# Antibody variants against a DUF2853 family protein

The target was a DUF2853 family protein: MGKRDDLIAQYADDLRNKCGMEPDMALLEKVTKGCGPAIYNRDASTVAGSDTAELETIKKNFLMKKLGLADSESLMGGIQSVIETYGRSERNKYRAVVYYMLTKHFGKESVYG

The starting antibody Fv, numbered sequentially along each chain: VH: QVQLQESGPGLVKPSETLSLTCTVSGFLVSTKNWHWVRQAPGKGLEWLGVIQLNGKTSYNTPFTSRLTISVDTSKNQFSLKLSSVTAADTAVYYCARFAGREPGHWGQGTLVTVSS VL: EIVLTQSPDFQSVTPKEKVTITCRASQSVLILLHWYQQKPDQSPKLLIKHASTLESGIPSRFSGSGSGTDFTLTINSLEAEDAATYYCQQRYTTPVTFGQGTKLEIK

A model of the two together, with the target as the first chain:
Amino acid sequence: MGKRDDLIAQYADDLRNKCGMEPDMALLEKVTKGCGPAIYNRDASTVAGSDTAELETIKKNFLMKKLGLADSESLMGGIQSVIETYGRSERNKYRAVVYYMLTKHFGKESVYG
Amino acid sequence: QVQLQESGPGLVKPSETLSLTCTVSGFLVSTKNWHWVRQAPGKGLEWLGVIQLNGKTSYNTPFTSRLTISVDTSKNQFSLKLSSVTAADTAVYYCARFAGREPGHWGQGTLVTVSS
Amino acid sequence: EIVLTQSPDFQSVTPKEKVTITCRASQSVLILLHWYQQKPDQSPKLLIKHASTLESGIPSRFSGSGSGTDFTLTINSLEAEDAATYYCQQRYTTPVTFGQGTKLEIK
């Protein structure tokens, strides 16, 4: 059992218990793999929902670069919607879970095959 | 603190609809996923379905045509309706929130007997 | 649908002895495998989540191991109050499924 599989299980658990979603496990595994080794770092593996600079980085590096979305107000709107769904008071918002939800929100599952 | 309590008739006639309500305290019902599980006398646990906080439901395959799970936010309750019941639907019915990073919770269960 | 097969179905055990119960999944569930204890006329009680994580308030004599398809619940030094039926549950995908149960009785 790899450490990535342990994290994927925790991410699936958060999607179910905090985000109210039944995950597509194949997509979740691919999104998690796409996050790279940052998932093993406590600070880099989480997203601070109140940190505007971090949310702008997600918009630019994930939504625009990785998912190929054109800049628009809907990008930050989607990020805020995902943060709200996870729960603004949740201290440990996993990056892979946020990225999974954003991929579903914008209909960009095909980026992961 | 967090409590789930099933309520509803303990006796239902064949071909009628089994209707149960789970009253939730300690959480707003609209903020969690809620499950129904049943157990026929002397038998194992059988998952019936889940209602997610966005209102989407998933039902176990044998029940897709007969089962409805719903939420009433004004009463902080979620409910189960199982139509066209037979004696095979006699069971203890549990409402539950499954554990994750936070603890799970189960109701104490309520026996429903299907008998003419 | 993911089928969980427990072994044994039934075991009569002596207090203070070690008990091992297995659960085999029909396909990988990663570590999304949980163990419940159920005593007569009670609701199921979670013992172990994510294959090996002990739930708060559960005695340390309970432990879980495994990943993928093969999982084990161990009770080290069985106590009389551990007489119960034990179920594994997978939450990898819907429908959520349980094993058929393992009943432990005290000799």
């Amino acid at each position: 059992m790899g450490k990535r599989d342990d994290l994927i299980a925790q991410y699936a658990d958060d999607l179910r218990n905090k985000c109210g979603m039944e995950p597509d496990m194949a997509l979740l595994e691919k999104v998690t793999k796409g996050c790279g080794p940052a998932i093993y770092n406590r600070d880099a593996s989480t997203v601070a929902g109140s940190d505007t600079a971090e949310l702008e980085t997600i918009k630019k590096n994930f939504l625009m670069k990785k998912l190929g979305l054109a800049d628009s107000e809907s990008l930050m709107g989607g990020i805020q919607s995902v943060i709200e769904t996870y729960g603004r008071s949740e201290r440990n918002k996993y990056r892979a879970v946020v990225y999974y939800m954003l991929t579903k929100h914008f209909g960009k599952e095909s980026v992961y095959g | 603190q967090v409590q789930l309590q099933e309520s509803g008739p303990g006796l239902v006639k064949p071909s009628e609809t089994l209707s149960l309500t789970c009253t939730v305290s300690g959480f707003l019902v609209s903020t969690k996923n809620w499950h129904w599980v049943r157990q026929a006398p002397g038998k194992g646990l059988e998952w019936l379905g889940v209602i997610q906080l966005n209102g989407k439901t998933s039902y176990n395959t044998p029940f897709t045509s007969r089962l409805t799970i719903s939420v009433d936010t004004s009463k902080n309750q979620f409910s189960l309706k199982l139509s066209s019941v037979t004696a095979a639907d006699t069971a203890v019915y549990y409402c539950a929130r499954f554990a994750g990073r936070e603890p799970g919770h189960w109701g104490q269960g309520t026996l429903v007997t299907v008998s003419s | 649908e993911i089928v969980l097969t427990q072994s044994p179905d039934f075991q009569s055990v002596t207090p203070k002895e070690k008990v091992t119960i297995t659960c085999r999944a029909s396909q990988s569930v990663l570590i999304l495998l949980h163990w419940y204890q159920q005593k007569p006329d009670q609701s199921p009680k979670l013992l172990i989540k994510h294959a090996s994580t002990l739930e708060s308030g559960i005695p340390s004599r309970f432990s879980g191991s495994g990943s993928g398809t093969d999982f084990t619940l161990t009770i080290n030094s069985l106590e009389a109050e551990d007489a119960a039926t034990y179920y594994c549950q997978q939450r990898y995908t819907t429908p959520v499924t349980f094993g058929q149960g393992t009943k432990l009785e005290i000799k």

Every structure and outcome here was computed, and none was measured at the bench.

## The third loops and light CDR1

The first design combined heavy R101L in CDR-H3 with light Y92K in CDR-L3, and predicted affinity fell sharply. Heavy Arg101 had formed salt bridges with target Asp14 and Glu90, while light Tyr92 had rested against target Met25 and hydrogen-bonded to Glu29. Leucine cannot form salt bridges and lysine lacks a flat packing surface, so either swap could have been costly. No reliable pose emerged, and the starting design remained the incumbent, the best so far and the basis for the next swap.

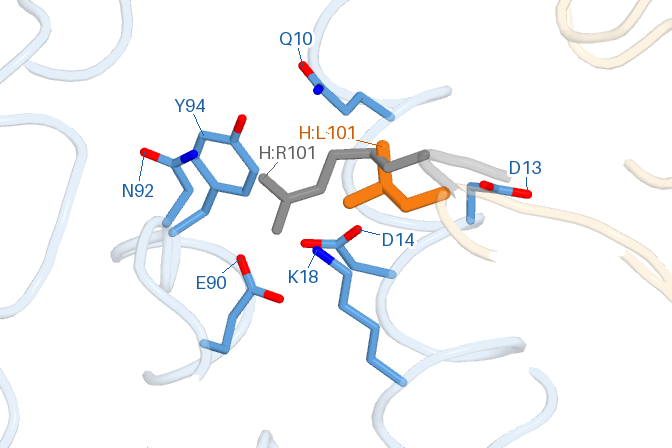
Heavy R101L near target Asp13, Asp14 and Glu90, with the old side chain in gray, the new one in orange and target residues in blue. The close-ups each come from a single predicted structure, whose polar contacts are dashed; the text follows the consensus of the predictions, so the two can differ.

Heavy A99F, in CDR-H3, had a negative predicted effect. The backbone of heavy Ala99 had hydrogen-bonded to target Asn17, which the phenylalanine only grazed. Among other changes, the salt bridge from heavy Glu102 to target Lys18 disappeared. The ring probably disturbed the loop's fit without finding a surface of its own, and alanine stayed.

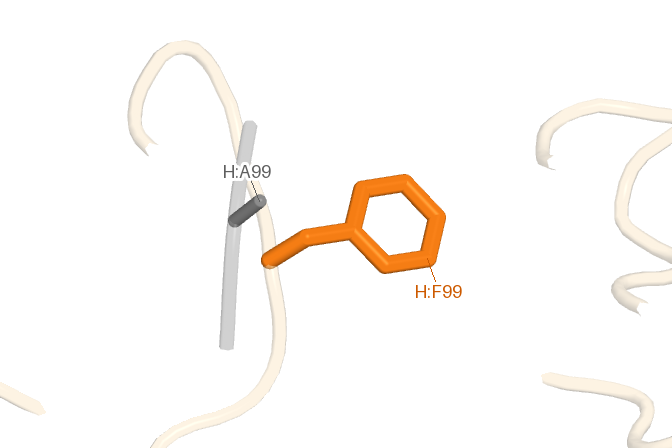
Heavy A99F, with no target residue near enough to draw.

With heavy R97Q in CDR-H3 and light L32K in CDR-L1, the modelled interface deteriorated severely. Heavy Arg97 had only brushed target Asn17, whereas light Leu32 had covered Ala9 on a target helix. Burying a charge against that methyl group would be unfavorable, but the design had no dependable pose and neither swap was tested alone. Both were dropped.

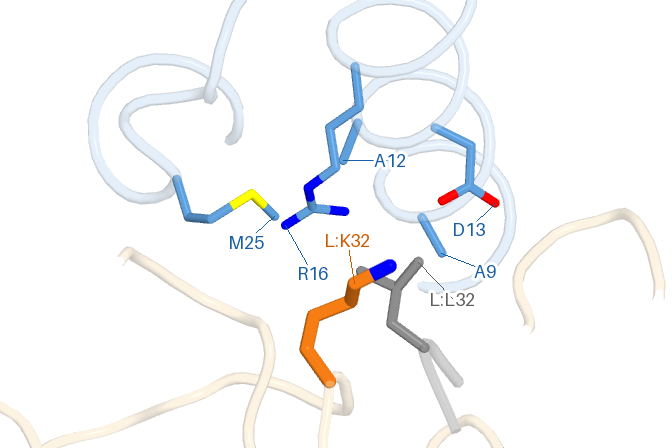
Light L32K beside target Ala9, Ala12 and Asp13.

Light L30F, in CDR-L1, left predicted affinity about level. The ring kept leucine's contacts with target Asp5 and Ile8 and also reached Met25. However, hydrogen bonds were lost between light Tyr92 and target Glu29 and between heavy Gln52 and the backbone of target Glu22. Gains and losses may have cancelled, and the incumbent stood.

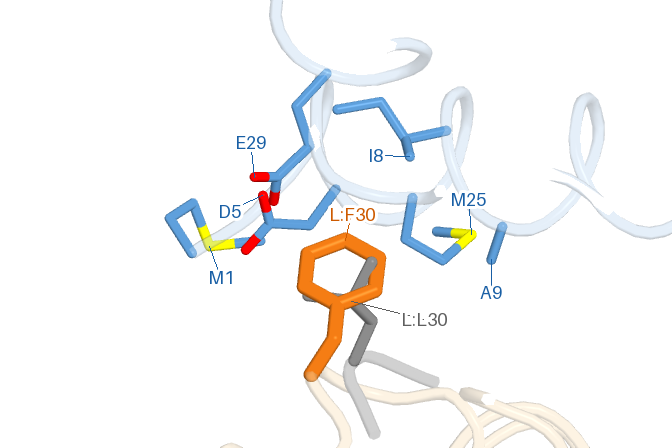
Light L30F among target Asp5, Ile8, Met25 and Glu29.

## Around the target's Gly20 to Glu22 loop

The predicted effect of light T94L, in CDR-L3, was positive. Threonine had scarcely reached target Glu22, but the longer leucine lay against it. Glutamate has methylene groups below its charged tip, which may explain why a nonpolar neighbor suited it. A close approach between the positive charges of light Arg91 and target Arg16 also disappeared. This design became the incumbent.

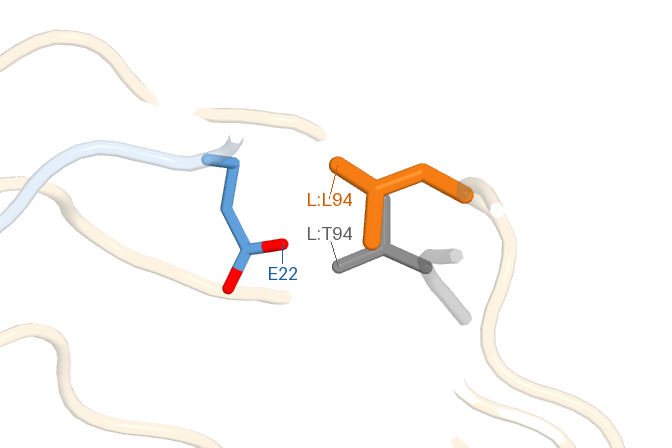
Light T94L next to target Glu22.

Heavy N54K, in CDR-H2, was predicted to be roughly neutral. Neither asparagine nor lysine held a lasting contact with the target, so the added charge apparently had no partner to attract or repel. The swap was not kept.

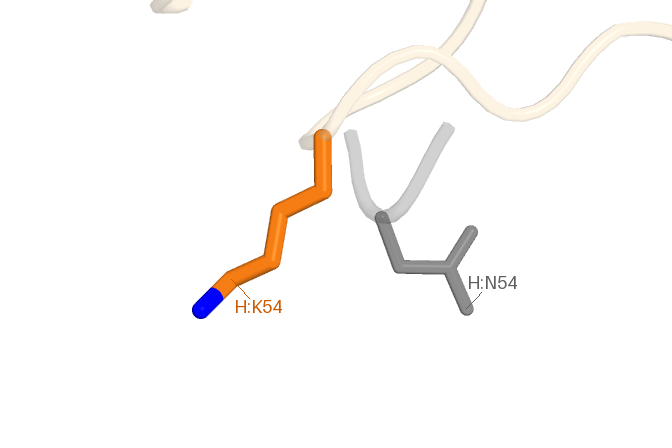
Heavy N54K, with no target residue within drawing distance.

Light L94Y, back in CDR-L3, was predicted to destabilize the complex. Tyrosine still lay against target Glu22, but heavy Gln52 lost target Met21 and light Leu30 lost target Asp5, while CDR-H2 gained contacts with target Lys18 and Gly20. These mixed changes gave no clear explanation, although the rigid ring may have nudged the whole interface. Light Leu94 stayed.

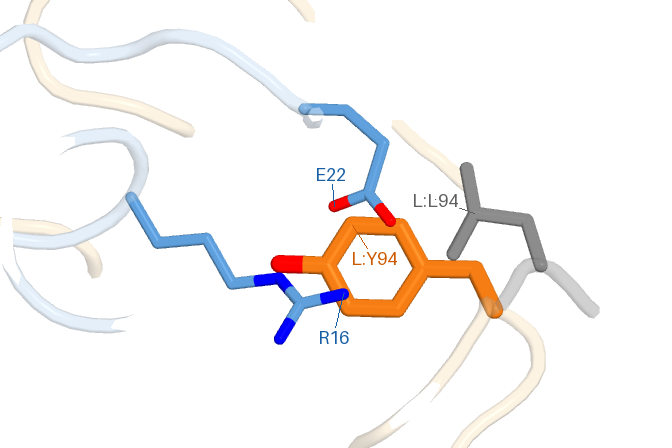
Light L94Y with target Arg16 and Glu22.

## The first loops of both chains

The next design paired heavy T31L in CDR-H1 with light I31W in CDR-L1, and its predicted effect was strongly negative. Heavy Thr31 had made no consistent contact, while light Ile31 had sat against target Asp6 and Ala9. Crowding of that helix by the large indole was a plausible cause, but the complex could not be placed with confidence and the heavy swap could not be excluded. The incumbent was unchanged.

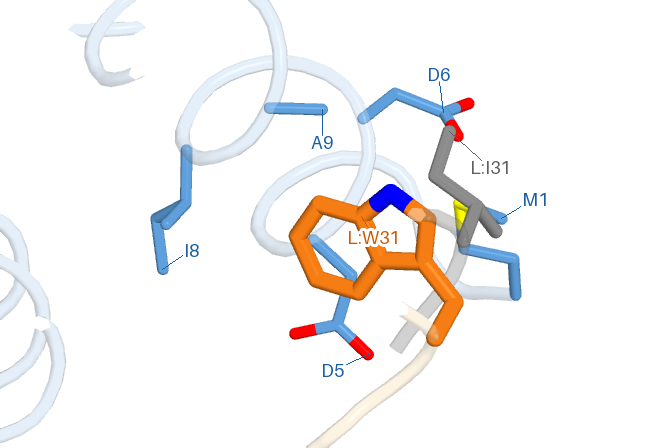
Light I31W near target Asp5, Asp6 and Ala9.

## Heavy CDR2 and light CDR3

Predicted affinity rose with heavy L53F in CDR-H2 and light R91Y in CDR-L3. Heavy Leu53 had contacted only target Gly20, whereas phenylalanine spread across Asn17, Lys18, Cys19 and Gly20, where the target helix ends. Light Tyr91 kept the hydrogen bond from its backbone to target Arg16, leaned on Arg16 and Glu22, and hydrogen-bonded to Glu22.

The pose also shifted. Heavy Asn33 gained a hydrogen bond to target Asn17 and heavy Asn54 engaged target Gly20, while heavy Arg101 let go of target Glu90 and Asn92. Broader coverage by the rings probably helped, though their contributions could not be separated. Both swaps entered the incumbent.

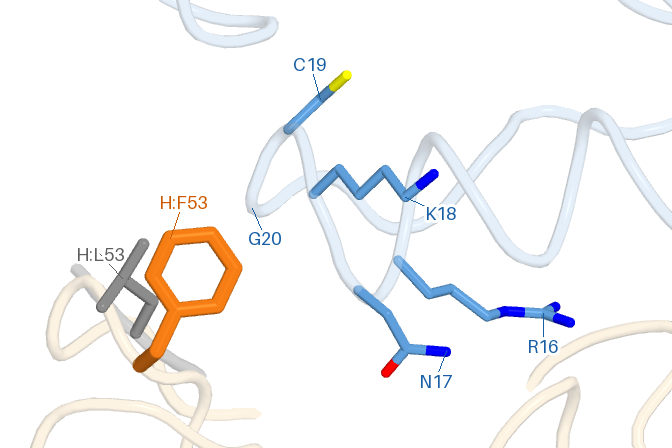
Heavy L53F beside target Arg16 through Gly20, with the old binder laid onto the new pose.

Heavy F53D, at the same CDR-H2 site, was predicted to destabilize the complex greatly. Phenylalanine had covered target Asn17 through Gly20, and with aspartate no trustworthy pose remained. A short, charged side chain offers little packing surface and is costly to strip of water. It may also have been repelled by the backbone carbonyls exposed at the end of a helix. Phenylalanine was retained.

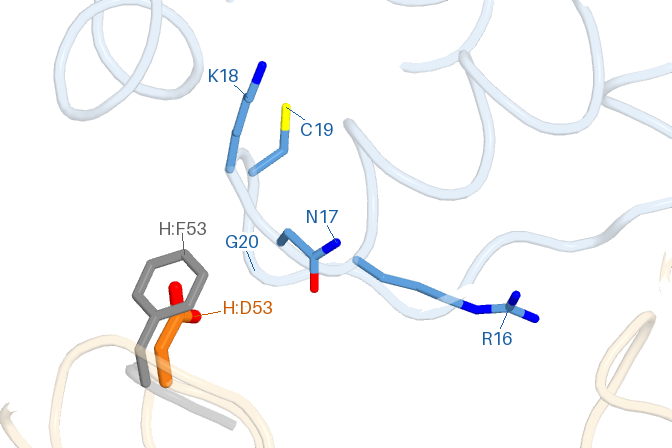
Heavy F53D with target Asn17, Lys18, Cys19 and Gly20.

Next door, heavy N54S made no appreciable difference to predicted affinity. Like asparagine, serine sat against target Gly20 and hydrogen-bonded to its backbone. One small polar side chain seemed able to stand in for the other, and the incumbent kept asparagine.

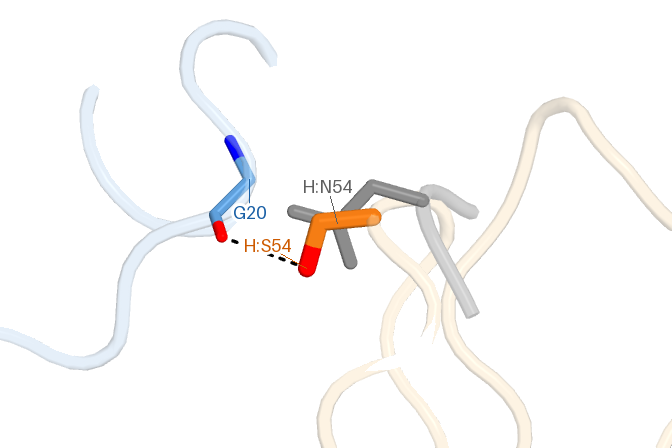
Heavy N54S next to target Gly20.

## Heavy CDR3 and the loops around it

The predicted effect of heavy G100T, in CDR-H3, was negligible. Glycine had skimmed target Asp13, and threonine skimmed both Asp13 and Asn17. Heavy Gln52 gained a hydrogen bond to the backbone of target Arg16, while heavy Arg101 lost one to target Tyr94. There appeared to be room for a small side chain but little for it to do, so glycine stayed.

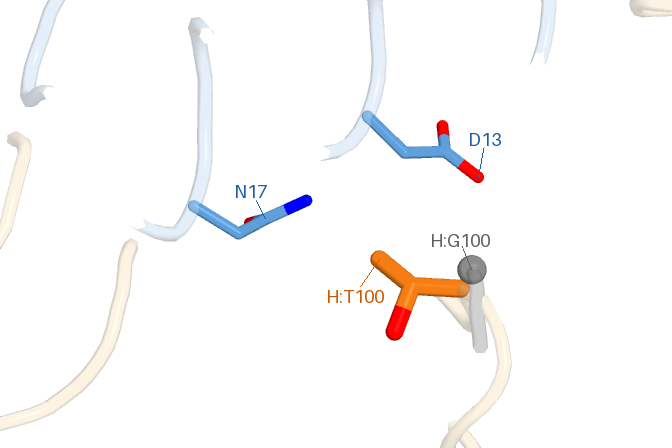
Heavy G100T near target Asp13 and Asn17.

With heavy Q52N/R101Y, in CDR-H2 and CDR-H3, the modelled interface improved. Heavy Gln52 had rested on target Gly20, and the shorter asparagine hydrogen-bonded to that residue's backbone as heavy Asn54 gave up its contacts there. Heavy Tyr101 lay along target Gln10 and Asp13, and its backbone hydrogen-bonded to Asp13.

Removing the arginine cost a salt bridge to target Asp14 and a hydrogen bond to target Tyr94, but also took a positive charge away from target Lys18. A neutral ring may have suited this patch of mixed charges, although neither swap was isolated. Both were carried into the new incumbent.

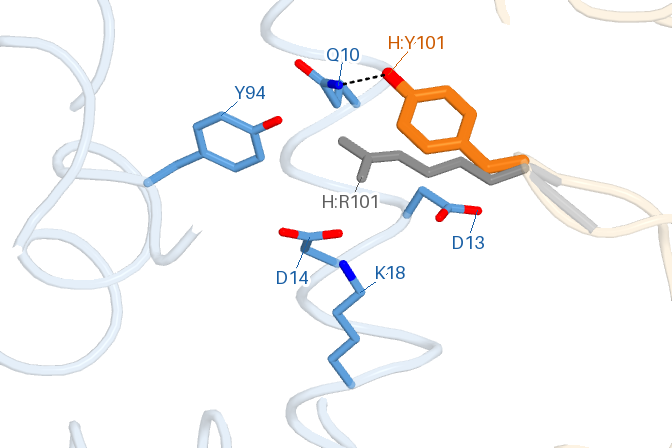
Heavy R101Y among target Gln10, Asp13, Asp14 and Lys18.

Heavy N52T/Y101N changed the same positions, and predicted affinity fell. Heavy Thr52 hardly reached target Gly20 and lost the hydrogen bond, which returned to heavy Asn54. Heavy Asn101 kept the contacts with target Asp13 and bonded to Asp14, but no longer covered Gln10. Light His50 also gained a bond to target Asp13. The new polar contacts apparently did not repay what was lost at one or both sites, and the incumbent held.

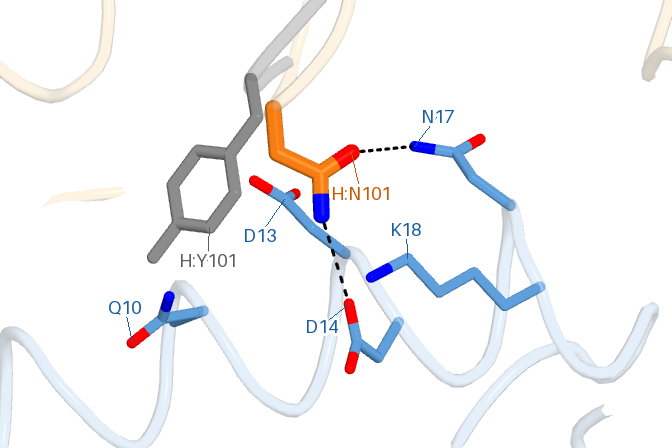
Heavy Y101N near target Gln10, Asp13 and Asp14.

When heavy F53M in CDR-H2 was combined with light Y91W in CDR-L3, the modelled interface deteriorated. Methionine still met target Asn17 and Gly20 but left Lys18 and Cys19 uncovered. Tryptophan preserved the contacts with target Arg16 but lost those with Glu22, perhaps for want of tyrosine's hydroxyl. Either loss could have mattered, and neither swap was kept.

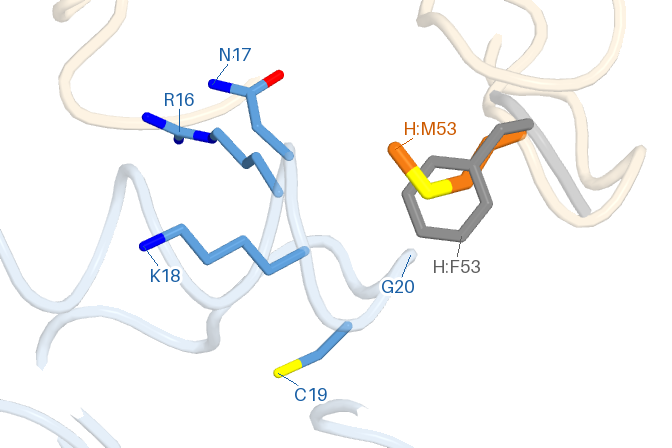
Heavy F53M beside target Arg16 through Gly20.

## The interface as a whole

The best design carried heavy Q52N/L53F/R101Y and light R91Y/T94L. Its interface was modelled with confidence, and its predicted affinity was far above that of the start.

Its sequence was: VH: QVQLQESGPGLVKPSETLSLTCTVSGFLVSTKNWHWVRQAPGKGLEWLGVINFNGKTSYNTPFTSRLTISVDTSKNQFSLKLSSVTAADTAVYYCARFAGYEPGHWGQGTLVTVSS VL: EIVLTQSPDFQSVTPKEKVTITCRASQSVLILLHWYQQKPDQSPKLLIKHASTLESGIPSRFSGSGSGTDFTLTINSLEAEDAATYYCQQYYTLPVTFGQGTKLEIK

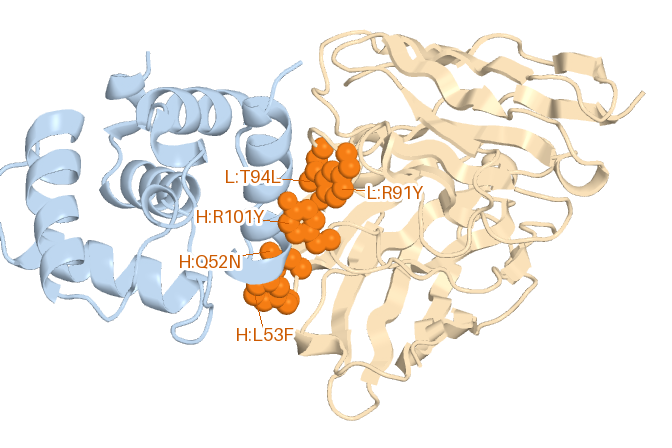
The final complex, with the target in pale blue, the binder in pale orange and side chains that differ from the start as orange spheres.

The predictions favored a binder that covered the target helix from Asp6 to Cys19 and the loop after it. Single swaps supported phenylalanine at heavy 53, over the helix end, and a medium-sized aliphatic leucine at light 94, against target Glu22. Paired swaps supported tyrosine at light 91 for target Arg16 and Glu22, asparagine at heavy 52 for the backbone of target Gly20, and tyrosine at heavy 101 for target Gln10 and Asp13. The favored design also kept aliphatic side chains at light 30 to 32 along the helix, light Tyr92 at target Met25 and Glu29, and heavy Asn33 at target Arg16 and Asn17.

The predictions were indifferent to the swaps tried at heavy 54, heavy 100 and light 30. They disfavored a negative charge at heavy 53 and bulky rings at heavy 99 or light 94. Less certainly, since these came only in pairs, they argued against lysine at light 32 or 92 and tryptophan at light 31 or 91.